# Side-chain replacements in a minibinder against a bacterial DUF1330 protein

The target is a bacterial DUF1330 domain-containing protein, and the sequence used here may represent one domain of it. The binding site consists mainly of β-strand residues, with an exposed strand edge, an adjoining hydrophobic surface and part of the N-terminal segment.

Target sequence: MGRMTGSEVRMPGALFMSQETHRYEILIGMRVDDEDGYKRYRAGMTPILESMGGSFRYDMRVSELLKGEATDPFNRLFLMSFPDQATSERFFSDPGYQAVKRAHFVDSVRSYTEIARI

Starting binder sequence: NDFYWLPVLLILVISPSPAEIRRFADPTEARYEPFRRLFRLFFFIFRIEGPDGSTQYALVIIVRRRVRRQNQ

Modelled complex:
């Protein structure tokens, strides 16, 4: 059997490979210090993300990490979903995205951790 | 000669039941024993905020497979 990959969000008890199409997904924990600046970042980057077929599958505010390893106390947890890894690389290197990131992300986000890529 | 653990499955459970938390948060759970030589489970539990300010929980389960490193 070759490699099993995938990610799944579902009701309790599921421990299975989630889908036949292999989207590339990144789970990120983040420490946001300036919520308004971060909202401007999201407003600018989301249309670019969506134009490439990307999306947020989940986007949550975190008050506490109760179990697990993390280097920083983060307050956001979200899952970015891309058609494939190459698309994710194009998105993060996109000049439009980079401009939005320079304008709003750098001053709003203290740190982030890529918890997993699948 | 050595190996690393490769993430192969990610499961996110929003508002898990207490039984689910116990089932997946206990690394010594015997029902996982047949897979422990080839697979490892890593768990995160977060307290998150619902839209109305209520407390909810997120359980993150990462399944990692043992992978042998290529020739040195």
């Amino acid at each position: 059997m070759g490699r099993m990959t995938g990610s799944e969000v579902r009701m309790p008890g599921a421990l299975f490979m989630s889908q036949e199409t292999h989207r590339y997904e990144i789970l990120i924990g983040m420490r946001v210090d300036d919520e308004d600046g971060y909202k401007r970042y999201r407003a600018g980057m989301t249309p670019i993300l969506e134009s490439m077929g990307g999306s947020f599958r989940y986007d949550m505010r975190v008050s506490e990490l109760l179990k697990g390893e993390a280097t920083d106390p983060f307050n956001r947890l979200f899952l970015m979903s891309f058609p494939d890894q190459a698309t994710s690389e194009r998105f993060f290197s996109d000049p439009g995205y980079q401009a939005v990131k320079r304008a709003h992300f750098v001053d709003s986000v203290r740190s982030y951790t890529e918890i997993a890529r699948i | 000669n050595d190996f690393y653990w490769l993430p192969v499955l990610l499961i996110l459970v929003i508002s898990p039941s207490p039984a689910e938390i116990r089932r997946f948060a206990d690394p010594t759970e015997a029902r996982y024993e047949p897979f422990r030589r080839l697979f490892r489970l890593f768990f995160f539990i977060f307290r998150i905020e619902g839209p109305d300010g209520s407390t909810q929980y997120a359980l993150v389960i990462i399944v990692r497979r043992r992978v042998r490193r290529q020739n040195q």

All structures and binding outcomes described here are computed, and none comes from an experiment.

In the starting model, the second strand of the 72-residue binder pairs with the target edge between Arg61 and Lys67, while its first strand runs beside the target's N-terminal segment. Each variant is made from, and compared with, the parent sequence, meaning the best design up to that point.

## The interface rim and the strand edge

Q70R, in the binder's C-terminal loop, comes out about level with the parent sequence in the prediction and is not retained. Neither glutamine nor arginine holds a steady contact with the target. The binder shifts and its Arg64 gains a hydrogen bond to the backbone of target Ile115, without evident benefit.

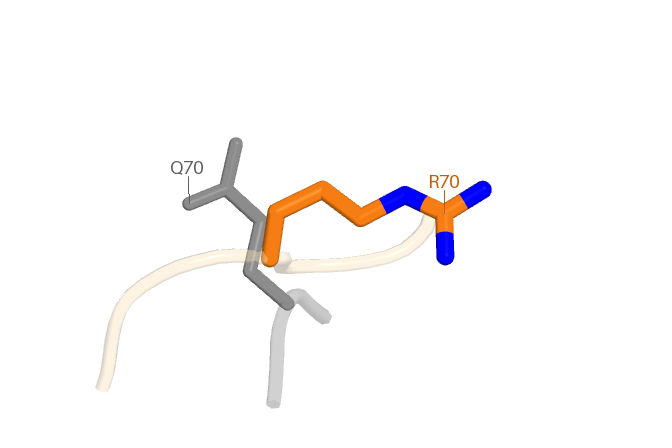
Q70R is shown with the old side chain in gray and the new one in orange; target residues, blue in close-ups, are too distant to be drawn here. These views use one predicted model apiece and draw its polar contacts as dashes; a bond that most other predictions lack is treated as absent in the text.

The first-strand replacement V8F also leaves the prediction essentially unchanged. Valine only grazes target Met4, Thr5, Gly6 and Ile118, whereas phenylalanine rests against Met4 and Thr5, and its backbone hydrogen-bonds to that of Gly6. Closer contact with this possibly flexible terminus seems to add little, and Val8 stays.

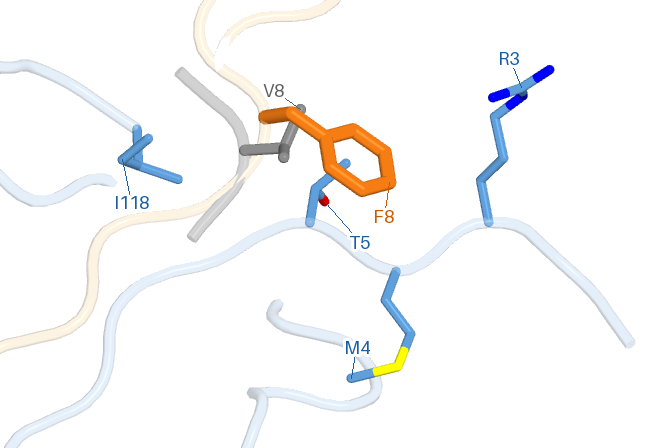
V8F is shown with target Arg3, Met4, Thr5 and Ile118.

With F24R, in the binder's helix, the variant comes out ahead in the prediction and becomes the parent sequence. Neither residue engages the target steadily, so direct contacts do not explain the gain. The binder does change position, and a charged side chain may suit a site outside the interface better than an aromatic ring.

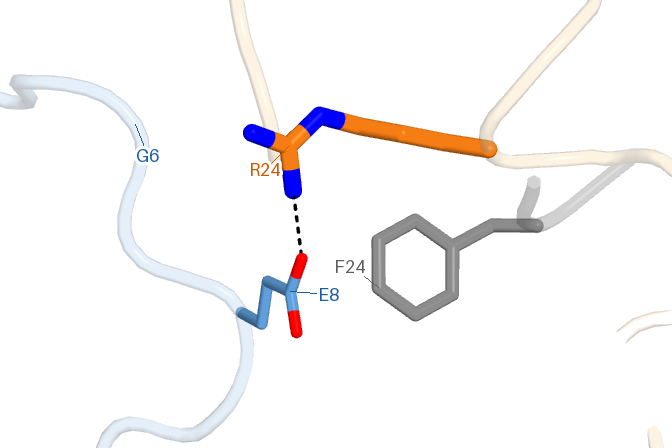
F24R is shown with target Gly6 and Glu8, with the earlier binder superimposed on the new pose.

R37L/F43V, which alters a loop and the second strand, falls far behind in the prediction and is discarded. In the parent sequence, Arg37 has no steady target contact and Phe43 lies against target Lys67. The variant cannot be placed on the target with confidence, so its contacts are unknown and the loss cannot be assigned to either replacement.

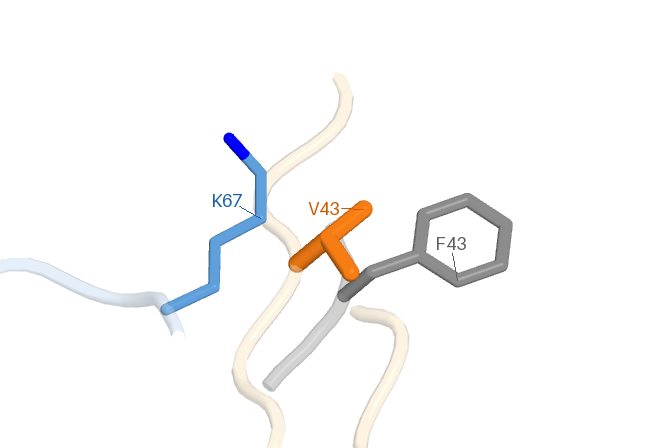
F43V is shown beside target Lys67.

The prediction puts L9R/R22W ahead, and both replacements are carried forward. On the first strand, Leu9 brushes target Leu15 and Ile118, and Arg9 brushes only Ile118. In the helix, Trp22 packs against target Lys67, whereas Arg22 has no steady partner. An indole ring suits the aliphatic stem of lysine and avoids pairing like charges, although its contribution is not isolated. Binder Leu10 and Ile14 also gain contacts with target Leu79 and Met60, respectively.

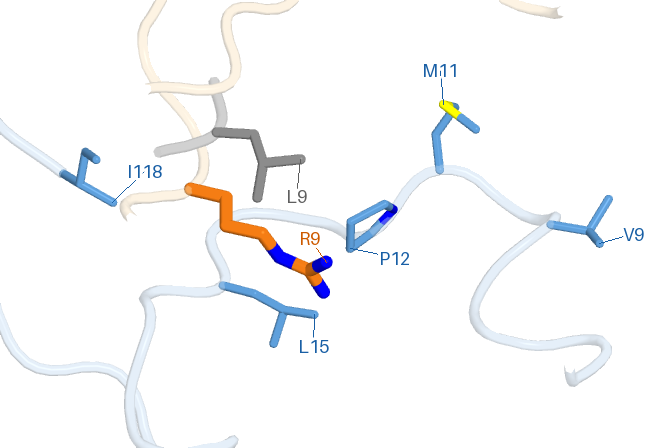
L9R is shown among target Val9, Met11, Pro12, Leu15 and Ile118.

## The paired strand and its surroundings

I48S, on the second strand, comes out far behind in the prediction, and isoleucine is kept. Ile48 packs against target Met60, Arg61 and Val62, whereas serine only skims these residues and Ser63. The small polar side chain probably leaves this largely nonpolar patch poorly covered. The binder shifts, and a new contact between its Ala58 and target Met60 does not make up the loss.

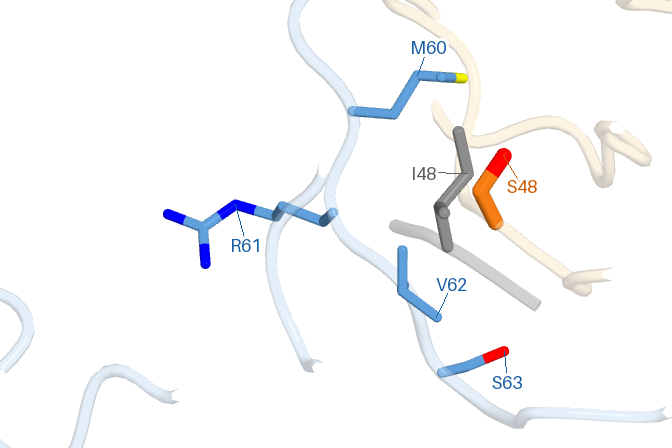
I48S is shown with target Met60, Arg61, Val62 and Ser63.

R9E/R47K roughly ties with the parent sequence and is not adopted. Glu9 exchanges a marginal contact with target Ile118 for a salt bridge to target Arg10. Lys47 loses the arginine's salt bridge to target Glu64 but preserves the backbone hydrogen bonds to Ser63 and Glu64 and the packing against Glu64 and Leu66. In the shifted complex, the first strand also gains backbone bonds to target Met11 and Gly13. These changes may cancel, or each may matter little.

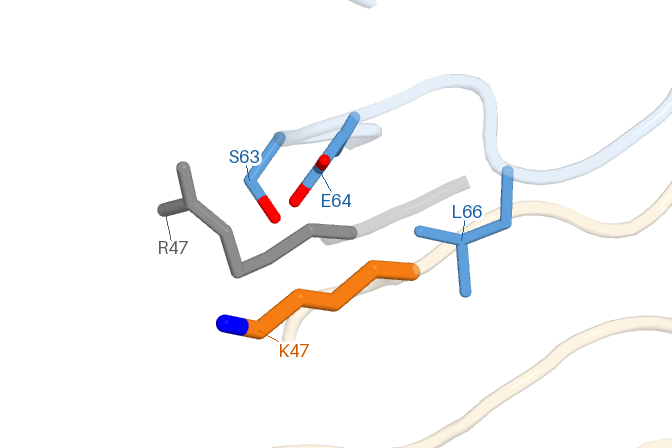
R47K is shown with target Ser63, Glu64 and Leu66.

For R9K/R31E/F39L, the prediction is again about even, and the parent sequence stands. Lysine, like arginine, only just reaches target Ile118. The replacements at helix position 31 and second-strand position 39 remove faint contacts with target Glu8 and Met11, respectively, which suggests that those contacts contribute little.

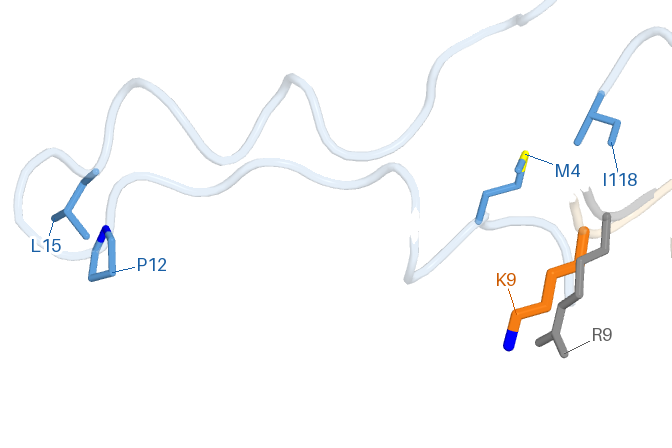
R9K is shown with target Met4, Pro12, Leu15 and Ile118.

R31Q/F39V comes out neither ahead nor behind and is set aside. The same faint contacts with target Glu8 and Met11 disappear, and the binder moves. Position 31 thus appears to tolerate positive, negative or neutral side chains, and position 39 does not seem to need a ring.

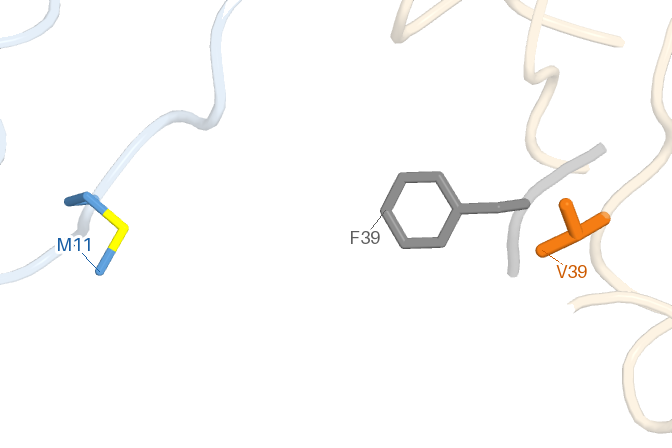
F39V is shown beside target Met11.

## The hydrophobic face of the sheet

The first-strand variant R9I/L12W trails far behind in the prediction and is dropped. Ile9 packs against target Leu27, Ala116 and Ile118, a fuller contact than Arg9 makes. However, Leu12 sits against target Met17, Tyr58 and Met60, whereas Trp12 leaves that patch and merely grazes Met4. The binder shifts, and its Ile14 loses target Met60. Tryptophan may be too bulky here, although Ile9 could also draw the strand out of place.

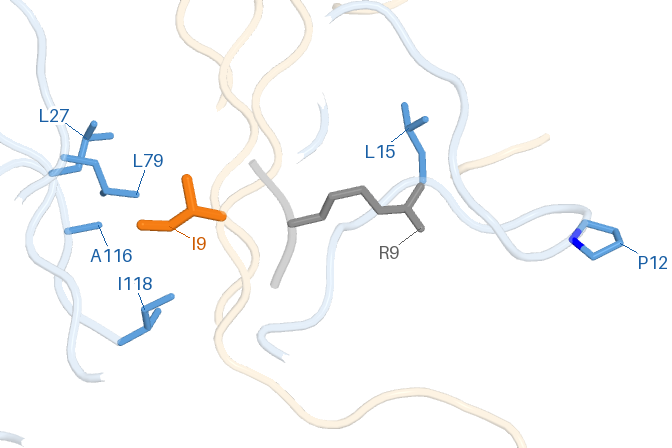
R9I is shown with target Pro12, Leu15, Leu27, Leu79, Ala116 and Ile118.

L12F moves ahead in the prediction and enters the parent sequence. Phenylalanine keeps the contacts with target Tyr58 and Met60 and reaches Leu27 in place of Met17. Its ring plausibly fits this hydrophobic patch well, even though the binder shifts and its Ile14 no longer packs against Met60.

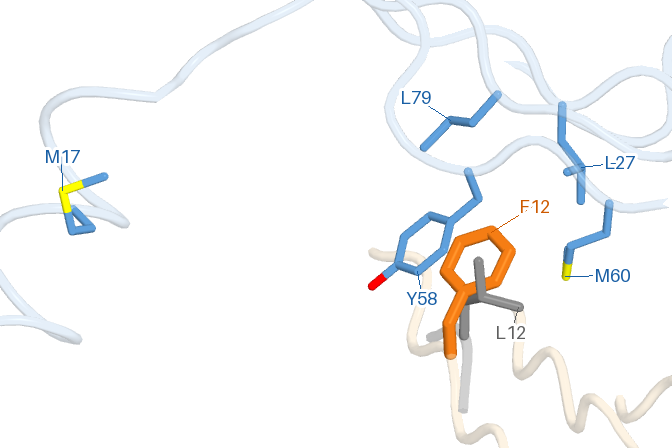
L12F is shown with target Met17, Leu27, Tyr58, Met60 and Leu79.

F12Y/F46K comes out far behind in the prediction and is not kept. In the parent sequence, Phe12 contacts target Leu27, Tyr58 and Met60, and Phe46 on the second strand sits among target Val62, Leu65, Phe74 and Leu77. No reliable arrangement is obtained for the variant. Placing a charge in the latter hydrophobic cluster is a likely cause, but an effect of the tyrosine hydroxyl cannot be excluded.

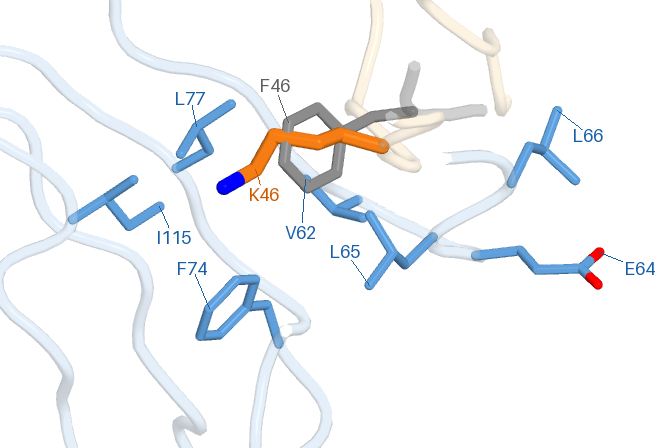
F46K is superimposed on the earlier pose, with target residues including Val62, Leu65, Phe74 and Leu77.

With F44S/F46N, the design likewise drops far behind in the prediction, so both phenylalanines remain. The variant removes the ring that covers target Gly68 and Ile115 along with the one that meets Val62, Leu65, Phe74 and Leu77, and its position on the target is uncertain. Small polar side chains presumably cannot replace this packing. Both variants at position 46 point to a need for a hydrophobic residue, though neither tests it alone.

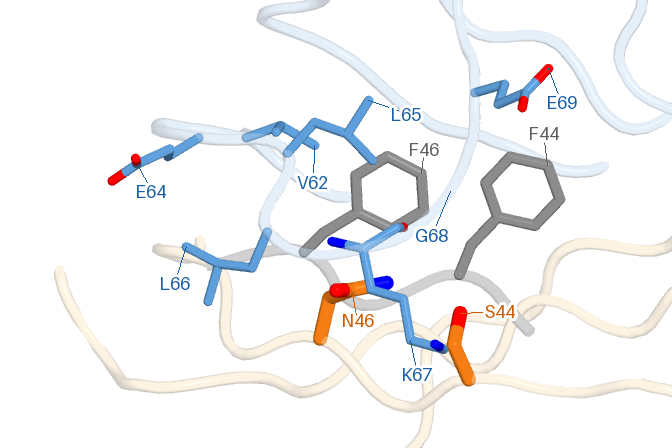
F44S/F46N is superimposed on the earlier pose, with target residues including Val62, Leu65, Gly68 and Glu69.

F12I finishes about level with the parent sequence, which keeps Phe12. Isoleucine holds on to target Tyr58 but gives up Leu27 and Met60. As the binder shifts, its Ile14 regains Met60 and its Arg9 hydrogen-bonds to the backbone of target Phe16, so neighboring residues may compensate for the smaller side chain.

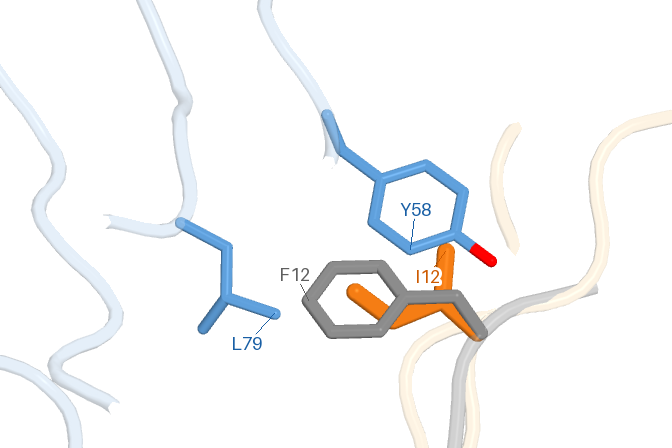
F12I is shown with target Tyr58 and Leu79, with the earlier binder superimposed on the new pose.

F12I/F42Q/F43V comes out ahead in the prediction, and all three replacements are carried forward. Ile12 again retains only target Tyr58. Gln42 lightly touches target Ile115, whereas Phe42 has no steady contact, and Val43 meets target Lys67 as Phe43 does. Elsewhere, binder Ile14 and Ile62 gain packing against target Met60 and Leu27, respectively, binder Arg64 bonds to the Ile115 backbone, and binder Leu10 loses target Ile118.

Because F12I alone is neutral, the gain appears to require one or both second-strand replacements. The tolerance of Val43 here also suggests that the R37L/F43V result reflects R37L or the different sequence background.

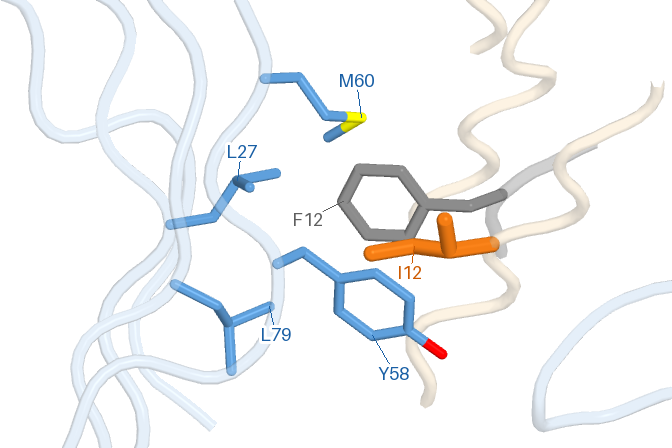
F12I is shown with target Leu27, Tyr58, Met60 and Leu79.

## Polar positions around the interface

R47K on its own makes no appreciable difference to the prediction, and Arg47 stays. Although the binder shifts, lysine keeps the backbone hydrogen bonds to target Ser63 and Glu64 and the packing against Glu64 and Leu66. The salt bridge to Glu64 is lost and therefore appears dispensable while the strands remain paired.

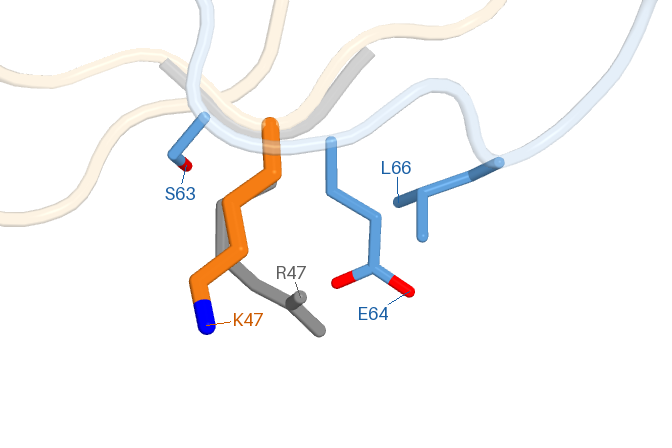
R47K is shown with target Ser63, Glu64 and Leu66, with the earlier binder superimposed on the new pose.

I11N/P27E, in the first strand and the helix, pulls ahead in the prediction and is adopted. Neither position contacts the target steadily before or after, so the effect is probably indirect. Elsewhere in the helix, Glu29 gains a salt bridge to target Lys67 and Tyr32 settles against target Pro12. Removing a proline may let the helix adopt a more favorable shape, but the two replacements are not tested separately.

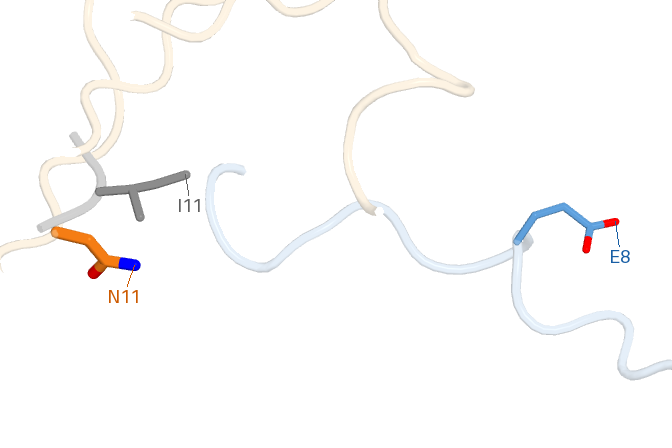
I11N is shown beside target Glu8.

## The interface as a whole

The I11N/P27E variant is the best of the series, coming out far ahead of the start in the prediction with a confidently modelled interface. Relative to the start, it carries L9R/I11N/L12I/R22W/F24R/P27E/F42Q/F43V.

Final binder sequence: NDFYWLPVRLNIVISPSPAEIWRRADETEARYEPFRRLFRLQVFIFRIEGPDGSTQYALVIIVRRRVRRQNQ

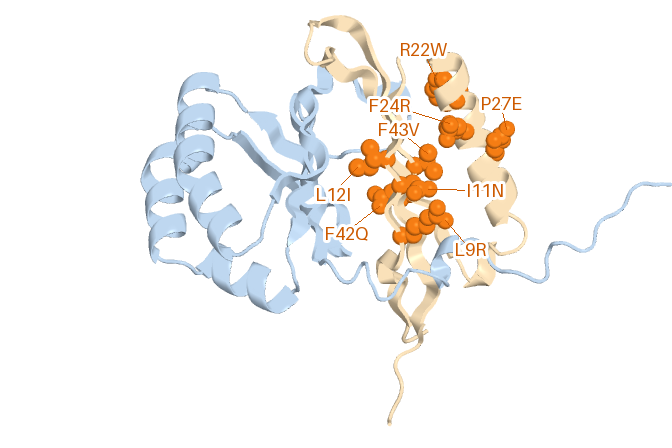
The final complex is shown with the target in pale blue, the binder in pale orange and the side chains that differ from the start as orange spheres.

The predictions favor a binder strand whose backbone, at positions 45, 47 and 49, pairs with the target edge from Arg61 to Lys67, with substantial hydrophobic side chains in between. Binder Ile48, against target Met60, Arg61 and Val62, has the most direct support. Binder Phe46, among target Val62, Leu65, Phe74 and Leu77, and binder Phe44, against target Ile115, are supported by combined replacements. Position 47 accepts arginine or lysine.

On the first strand, the predictions favor hydrophobic residues at positions 10, 12 and 14 that together cover target Leu27, Tyr58, Met60 and Leu79, with phenylalanine or isoleucine at position 12. The best design also flanks target Lys67 with binder Trp22 and Glu29, and it has polar residues at positions 9, 11, 24, 27 and 42, which make little or no target contact. Of these, only Arg24 is shown to help by itself.

The changes to avoid, judging from the predictions, are small polar or charged residues in place of the hydrophobic side chains at binder positions 44, 46 and 48, the combination of Ile9 with Trp12, and possibly leucine at loop position 37.